# Nanobody edits against CutA

The target was the periplasmic divalent cation tolerance protein CutA from Cytophagales.

Target sequence: MVLIYVSLQKDAQASDVAELLLKSRLANHINIIHNIECMVYENDQITRSSETILLIKTKALLYKQIEEKLLNLQLQPAPKIFSAPMTQIEADYHDYLLKDTIKV

Starting nanobody, numbered sequentially along the chain: QVQLVESGGGLVQAGGSLRLSCAASGASSLLTSYTWFRQAPGKEREFVAAVLVSDGLTTYLPSVKGRFTISRDNAKNTVYLQMSSLKPEDTAVYYCGGAYISSDGSGKATSYWGQGTQVTVSS

The predicted pose of the binder on its target:
């Protein structure tokens, strides 16, 4: 199981992107975190912006398919994507997250 | 090489409808997605809609959702943008795009663009 972190700079796109991933059966559960402050050091200054995050909890073997699908949408700006392993998961939640996802 | 040619642009009154077409040719069977973008004078290029070849799933710019529909005709290698309830702010050059994921392991999409078609919505 992995947690996939997707950063979108256009908040309004988050719901449609999440719906697309759910309809593809690549995941059955996506959290949307709106209006996250992003602070970056760039060109000798600190700039502030807003981001929206999709947290996608699914099978590790589905990461590459999710990445490719998101890149294929050609969103502007391009989403920023990474994953982290979920080392331990409560048993009922684990079964829930796997329900109705693509078998691998 | 992939070529994309847009057509169907023109002048239309607010509240009107247009259907844009994008004819794909050359190595277009490699494409895994089609997109529509638009660019108004003095503005950055804006994503409008995308359709995925594998499953037909779509996504839209929120301001056009419910008014615009992207669709694809496999037999004609053509992608459409049906635009309805048009507003003056929809005035732009509309570009058809296509992409596929690079096979070199980089994970980057290779993108192709058309020449664009002008859409003008009068008030």
């Amino acid at each position: 199981m992995v947690l996939i972190y997707v950063s979108l700079q256009k908040d309004a796109q988050a719901s449609d992107v999440a719906e697309l991933l759910l309809k593809s059966r690549l995941a059955n559960h996506i959290n949307i975190i709106h209006n996250i402050e992003c602070m970056v050091y760039e060109n000798d200054q600190i700039t502030r912006s807003s981001e929206t995050i999709l947290l996608i909890k699914t099978k590790a073997l589905l990461y590459k398919q999710i990445e490719e699908k998101l890149l294929n949408l050609q969103l502007q700006p391009a989403p920023k994507i990474f994953s982290a392993p979920m080392t331990q998961i409560e048993a009922d939640y684990h079964d829930y997250l796997l329900k109705d996802t693509i078998k691998v | 090489q992939v070529q994309l040619v847009e057509s169907g642009g023109g002048l239309v009154q607010a509240g009107g409808s247009l259907r844009l077409s994008c004819a794909a040719s050359g190595a277009s069977s490699l494409l895994t997605s089609y997109t529509w973008f638009r660019q108004a004078p003095g503005k950055e290029r804006e994503f409008v809609a995308a359709v995925l070849v594998s499953d037909g799933l779509t996504t839209y710019l929120p301001s056009v959702k419910g008014r615009f529909t992207i669709s694809r005709d496999n037999a004609k290698n053509t992608v459409y943008l049906q635009m309805s309830s048009l507003k003056p702010e929809d005035t732009a050059v509309y570009y058809c795009g296509g992409a596929y994921i690079s096979s070199d392991g980089s994970g980057k999409a290779t993108s192709y663009w058309g020449q664009g078609t002008q859409v003008t919505v009068s008030s």

All structures and effects on binding described here were computed predictions, and none was measured.

## I101V

Binder I101, in CDR3, lay against E68 and N72 on a target helix. Shortening it to valine gave a predicted gain, and the mutant became the running best. V101 kept both contacts and added target L71, while the backbone of binder G105 formed a hydrogen bond to target K64. The smaller side chain may have let the loop settle closer to the helix.

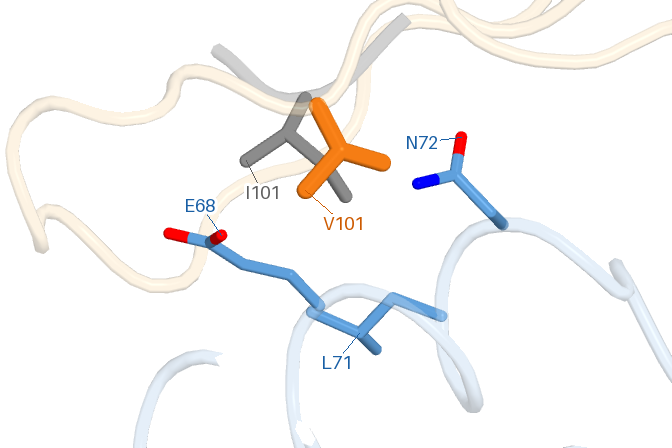
Close-up of I101V with target E68, L71 and N72, showing the old side chain in gray, the new one in orange and target residues in blue. The close-ups each come from a single predicted structure, whose polar contacts are dashed; the text follows the consensus of the predictions, so the two can differ.

## A99S and S106G

In CDR3, A99 rested on target Q74 and S106 only grazed target K64. Computed binding went down sharply with this pair. S99 added a hydrogen bond to target N72, G106 had no steady contact, and the backbone of binder Y60 bonded to target D16. The cost may have come from burying a hydroxyl or from loosening the loop with glycine.

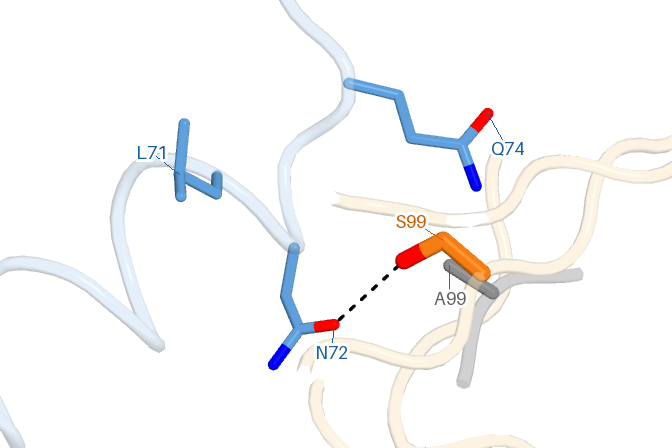
Close-up of A99S with target L71, N72 and Q74.

## T32H and L57D

T32 in CDR1 was hydrogen-bonded to target N72, and L57 in CDR2 covered target L20, K23 and S24. The mutant came out behind in the prediction. H32 touched N72 without bonding to it. D57 gained a hydrogen bond to target S24 and a salt bridge to K69, but binder S33 lost its bond to N72, and binder L52 and T59 left L20. The new polar contacts apparently did not repay the lost bonds and nonpolar cover.

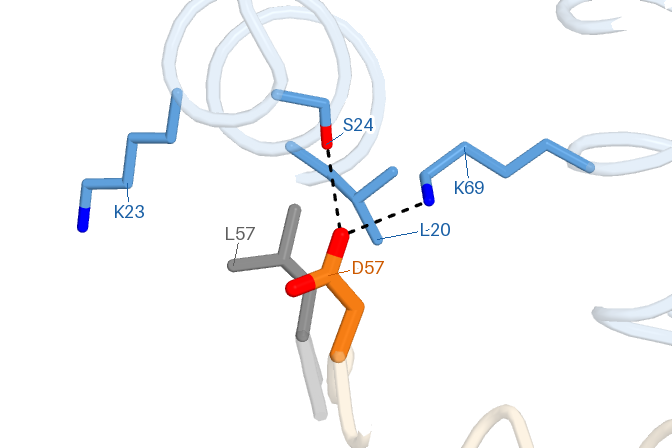
Close-up of L57D with target L20, K23, S24 and K69.

## A99L

This edit put leucine in place of the CDR3 alanine that touched target Q74. The result was a large predicted loss. The mutant could not be placed reliably on the target, so there were no contacts to read. Leucine may have been hard to accommodate where a single methyl group had sat.

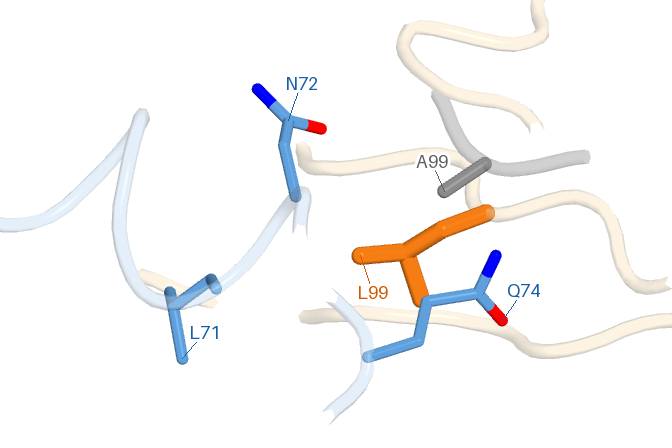
Close-up of A99L with target L71, N72 and Q74.

## L52Y

Binder L52, in CDR2, sat among target L20, K69, N72 and L73. With tyrosine there, the predicted effect was strongly negative. Y52 kept all of these but N72 and formed a hydrogen bond to the K69 backbone. Binder F47 reached target L73, but binder S33, T35 and F37 lost contacts with N72, Q74 and Q76, respectively. Fitting a hydroxyl into this leucine-lined site may have shifted the binder unfavorably.

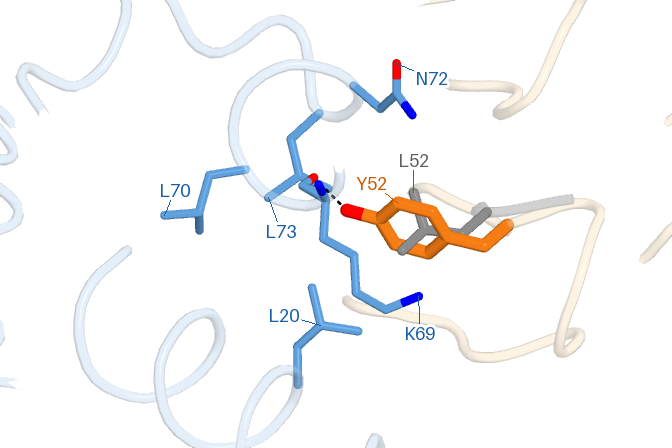
Close-up of L52Y with target L20, K69, L70, N72 and L73.

## L52F

The same leucine, touching target L20, K69, N72 and L73, was changed to phenylalanine. This mutant came out ahead in the prediction and became the running best. F52 contacted L20, K69 and L73. Binder T35 and F47 also reached L73, and the backbone of binder G98 bonded to target Q74. The S33–N72 bond and the F37–Q76 and A50–L73 contacts (binder first) were lost. Since tyrosine differs only by its hydroxyl, the site seemed to suit a wholly nonpolar ring.

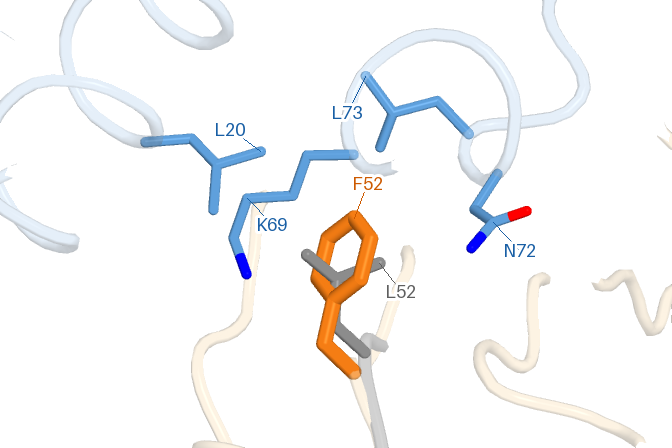
Close-up of L52F with target L20, K69, N72 and L73.

## A99L with F52 in place

In the new running best, binder A99 touched both N72 and Q74 of the target. Replacing it with leucine sent computed binding far down. Again no dependable pose emerged, which suggested that the change in CDR2 had not made this CDR3 position any more accepting of leucine.

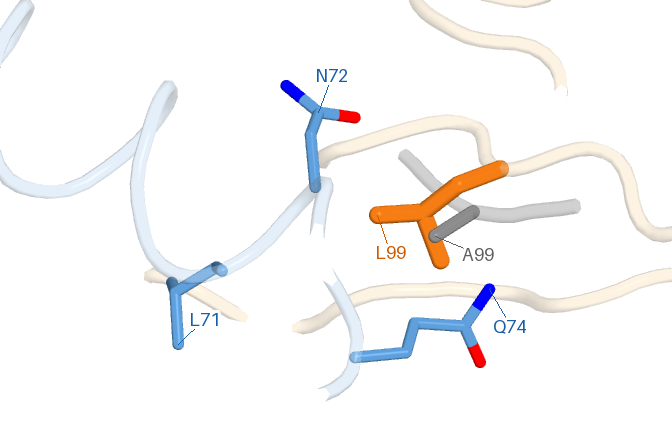
Close-up of A99L with target L71, N72 and Q74.

## Y100M and G107S

Both CDR3 residues were marginal contacts, Y100 with target N72 and G107 with target E67 and L71. Computed binding stayed about level, and the running best was kept. M100 had no steady partner, and S107 only brushed target K64, E67 and L71. Binder S33, F52 and V101 gained contacts with N72, while binder L57 left target K23. The edited side chains probably lay too far out to matter much.

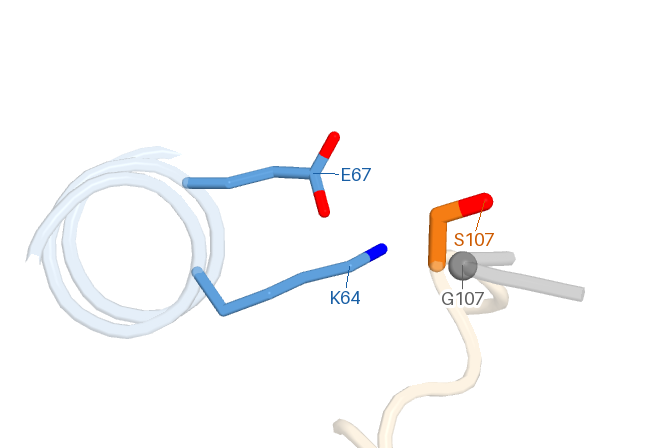
Close-up of G107S with target K64 and E67.

## A99H and S111N

In CDR3, A99 lay against target N72 and Q74, and S111 was hydrogen-bonded to Q74. The pair gave a predicted loss. N111 kept the bond and H99 touched only Q74, but binder T35 and G98 lost their bonds to Q74, and T35 also left target L73. Either larger side chain could have disturbed the arrangement around the glutamine.

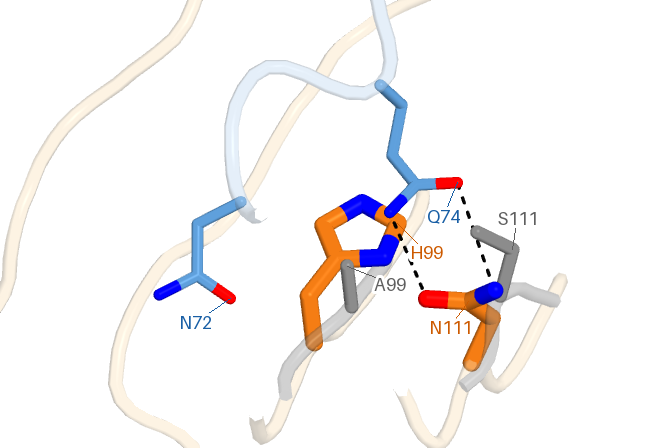
Close-up of A99H and S111N with target N72 and Q74.

## L57N and T59Q

In CDR2, L57 covered target L20, K23 and S24, and T59 also touched L20. The double mutant came out far behind in the prediction, with no trustworthy placement on the target. Two polar amides were probably poor cover for L20. This agreed with the earlier mutant carrying L57D, although neither changed position 57 alone.

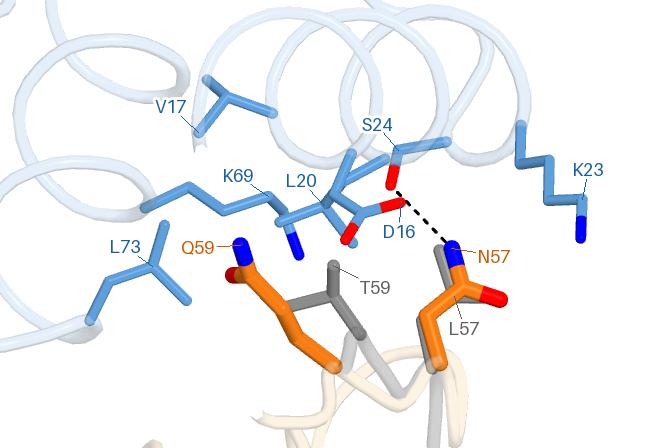
Close-up of L57N and T59Q with target D16, V17, L20, K23, S24, K69 and L73.

## Y112G

Binder Y112, at the end of CDR3, made only glancing contact with target Q74. The predicted effect of glycine was strongly negative. G112 had no steady contact, binder S33 no longer packed against target N72, and binder T35 lost L73 and its bond to Q74. The tyrosine may have supported the loop's shape, and with it the contacts of other residues.

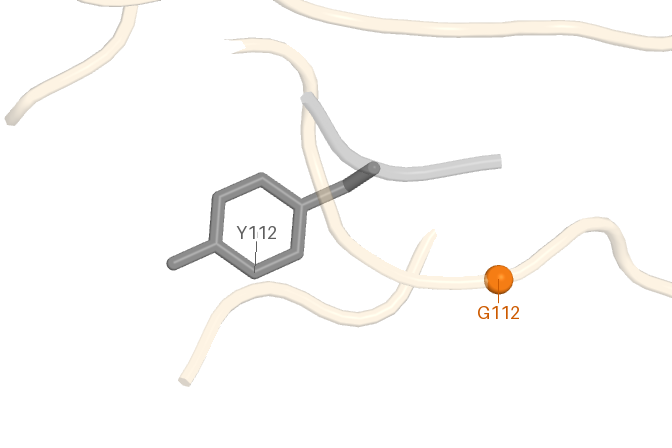
Close-up of Y112G, with the earlier binder laid onto the new pose and no target residue near enough to draw.

## Y100K and G107T

These edits returned to binder Y100, which grazed target N72, and G107, which grazed target E67 and L71. The predicted effect was roughly neutral, so neither was carried forward. K100 found no steady partner, while T107 lay against E67 and formed a hydrogen bond to it. Binder S33, F52 and V101 gained contacts with N72, and binder A99 lost its own. A bond at the rim, competing with water, may have been worth little.

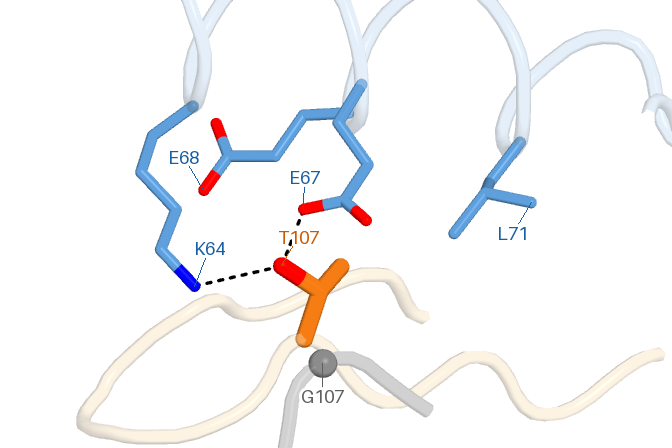
Close-up of G107T with target K64, E67, E68 and L71.

## G98S and S111T

Both CDR3 residues were hydrogen-bonded to target Q74, G98 through its backbone. Computed binding fell steeply. Both bonds disappeared: S98 hardly reached Q74, and T111 merely rested against it. These small additions probably spoiled the bonding geometry, though the effects of the two edits could not be separated.

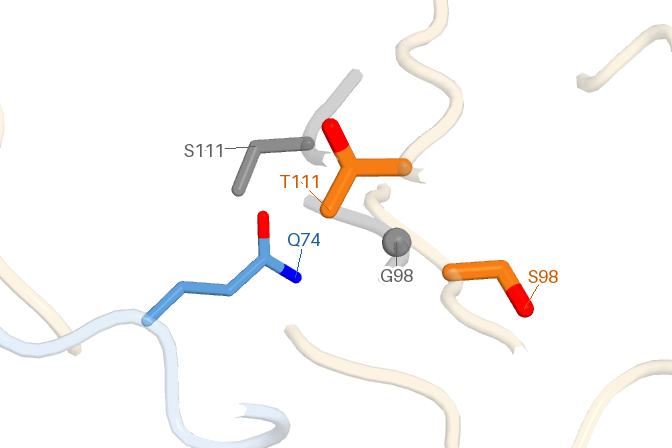
Close-up of S111T and G98S with target Q74.

## D55G

Binder D55, in CDR2, formed a salt bridge with target K69. This single edit brought a large predicted loss and left the pose uncertain. Glycine removed the negative charge facing the lysine and may also have loosened the loop that carried F52 and L57.

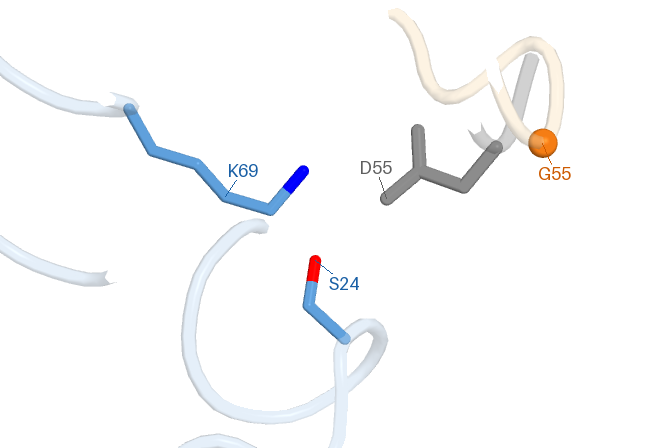
Close-up of D55G with target S24 and K69.

## T35S and V101L

T35 in CDR1 touched target L73 and Q74 and bonded to the latter, while V101 in CDR3 lay on target E68 and L71. The mutant finished well behind in the prediction. S35 kept only the hydrogen bond and L101 only E68, although binder S33 and F52 gained contacts with target N72. Each edit gave up contact with a target leucine, and either could have caused the drop.

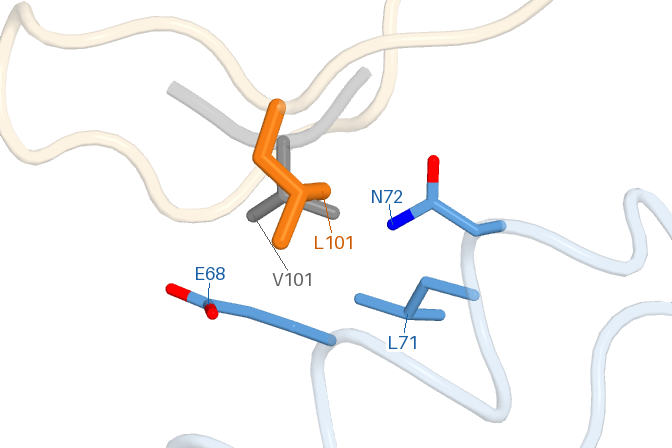
Close-up of V101L with target E68, L71 and N72.

## G97D

Binder G97, at the base of CDR3, was only just in reach of target Q74. With aspartate, computed binding went down a long way. D97 made little contact itself, but binder T35 and G98 lost their bonds to Q74, and T35 left target L73. A charged side chain here may have distorted the site that held the glutamine.

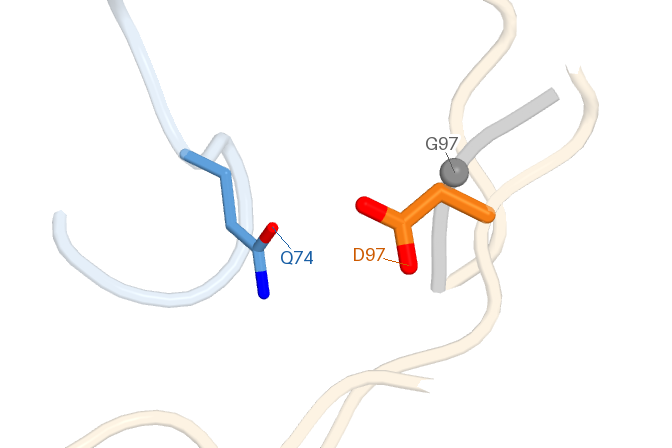
Close-up of G97D with target Q74.

## S33A and S102R

S33 in CDR1 touched target N72 and bonded to its backbone, whereas S102 in CDR3 had no steady target contact. The predicted effect was positive, and the mutant became the running best. A33 still lay against N72, without the bond, and R102 found no steady partner. The contacts did not explain the gain, and neither edit was tested alone.

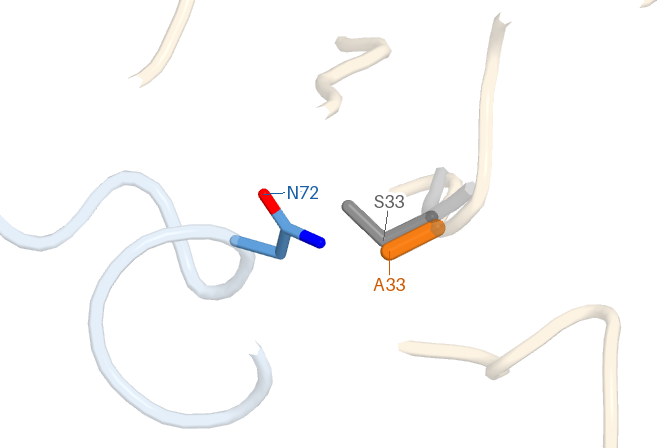
Close-up of S33A with target N72.

## A50L

Binder A50, in CDR2, lay just at the edge of target L73. Leucine produced a large predicted loss. L50 did pack against L73, and binder F52 and V101 reached target N72. However, binder T35 lost its packing with L73 and Q74, and the salt bridge from framework E44 to target K10 broke. The extra bulk may have displaced neighbors that already fitted well.

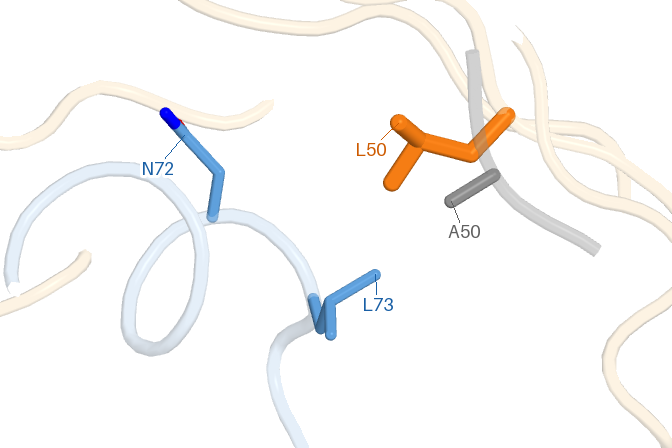
Close-up of A50L with target N72 and L73.

## A99M

Binder A99, still against target N72 and Q74, was changed to methionine. The predicted effect was heavily negative. M99 kept both contacts and added target L71, and binder F52 reached N72. Meanwhile binder T35 lost packing with Q74, E44 its salt bridge to K10, and T59 its contact with L20. The longer side chain seemed to fit only by shifting the rest of the binder.

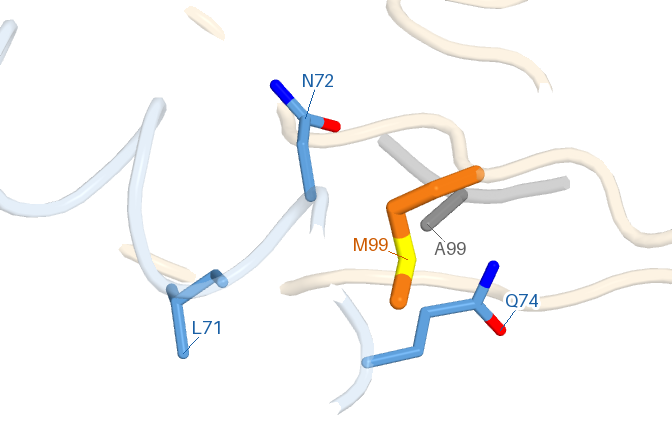
Close-up of A99M with target L71, N72 and Q74.

## The overall best design

The best design carried S33A, L52F, I101V and S102R. It came out far ahead of the starting nanobody in the prediction, with a confidently modelled interface.

Final sequence: QVQLVESGGGLVQAGGSLRLSCAASGASSLLTAYTWFRQAPGKEREFVAAVFVSDGLTTYLPSVKGRFTISRDNAKNTVYLQMSSLKPEDTAVYYCGGAYVRSDGSGKATSYWGQGTQVTVSS

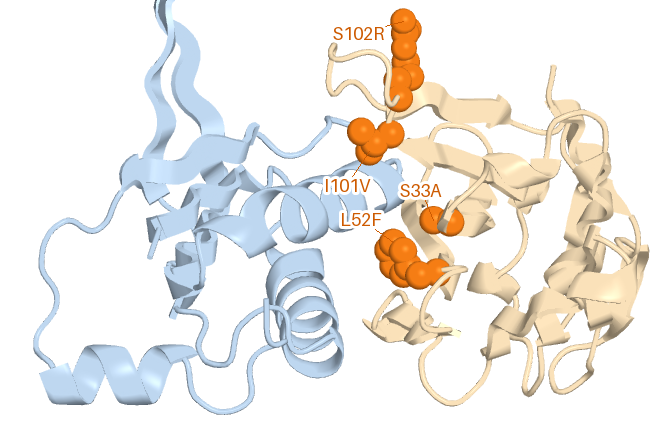
The whole final complex, with the target in pale blue, the binder in pale orange and side chains that differ from the start as orange spheres.

## What the predictions favored on CutA

The predictions favored nonpolar cover for the target's helical leucines. Binder F52 lay against L20 and L73, L57 and T59 against L20, and T35 and F47 against L73. Position 52 preferred phenylalanine to leucine and rejected tyrosine, and both mutants with a polar residue at 57 fell behind. At 101, compact valine was preferred to isoleucine against target E68 and L71.

The favored polar contacts centered on target Q74, a loop residue held by hydrogen bonds from binder T35, S111 and the G98 backbone. Binder T32 bonded to target N72. Binder D55 supplied a negative charge opposite target K69, and framework E44 and K65 formed further salt bridges, to target K10 and to D16 and E19, respectively.

The predictions argued against adding bulk or polarity near target L73 and Q74. Every mutant that altered binder A50, G97, G98 or A99 gave a predicted loss, as did replacing D55 or Y112 with glycine. Binder positions 100 and 107 tolerated the paired changes tried, without benefit. A new contact was generally no help when it came at the expense of existing ones.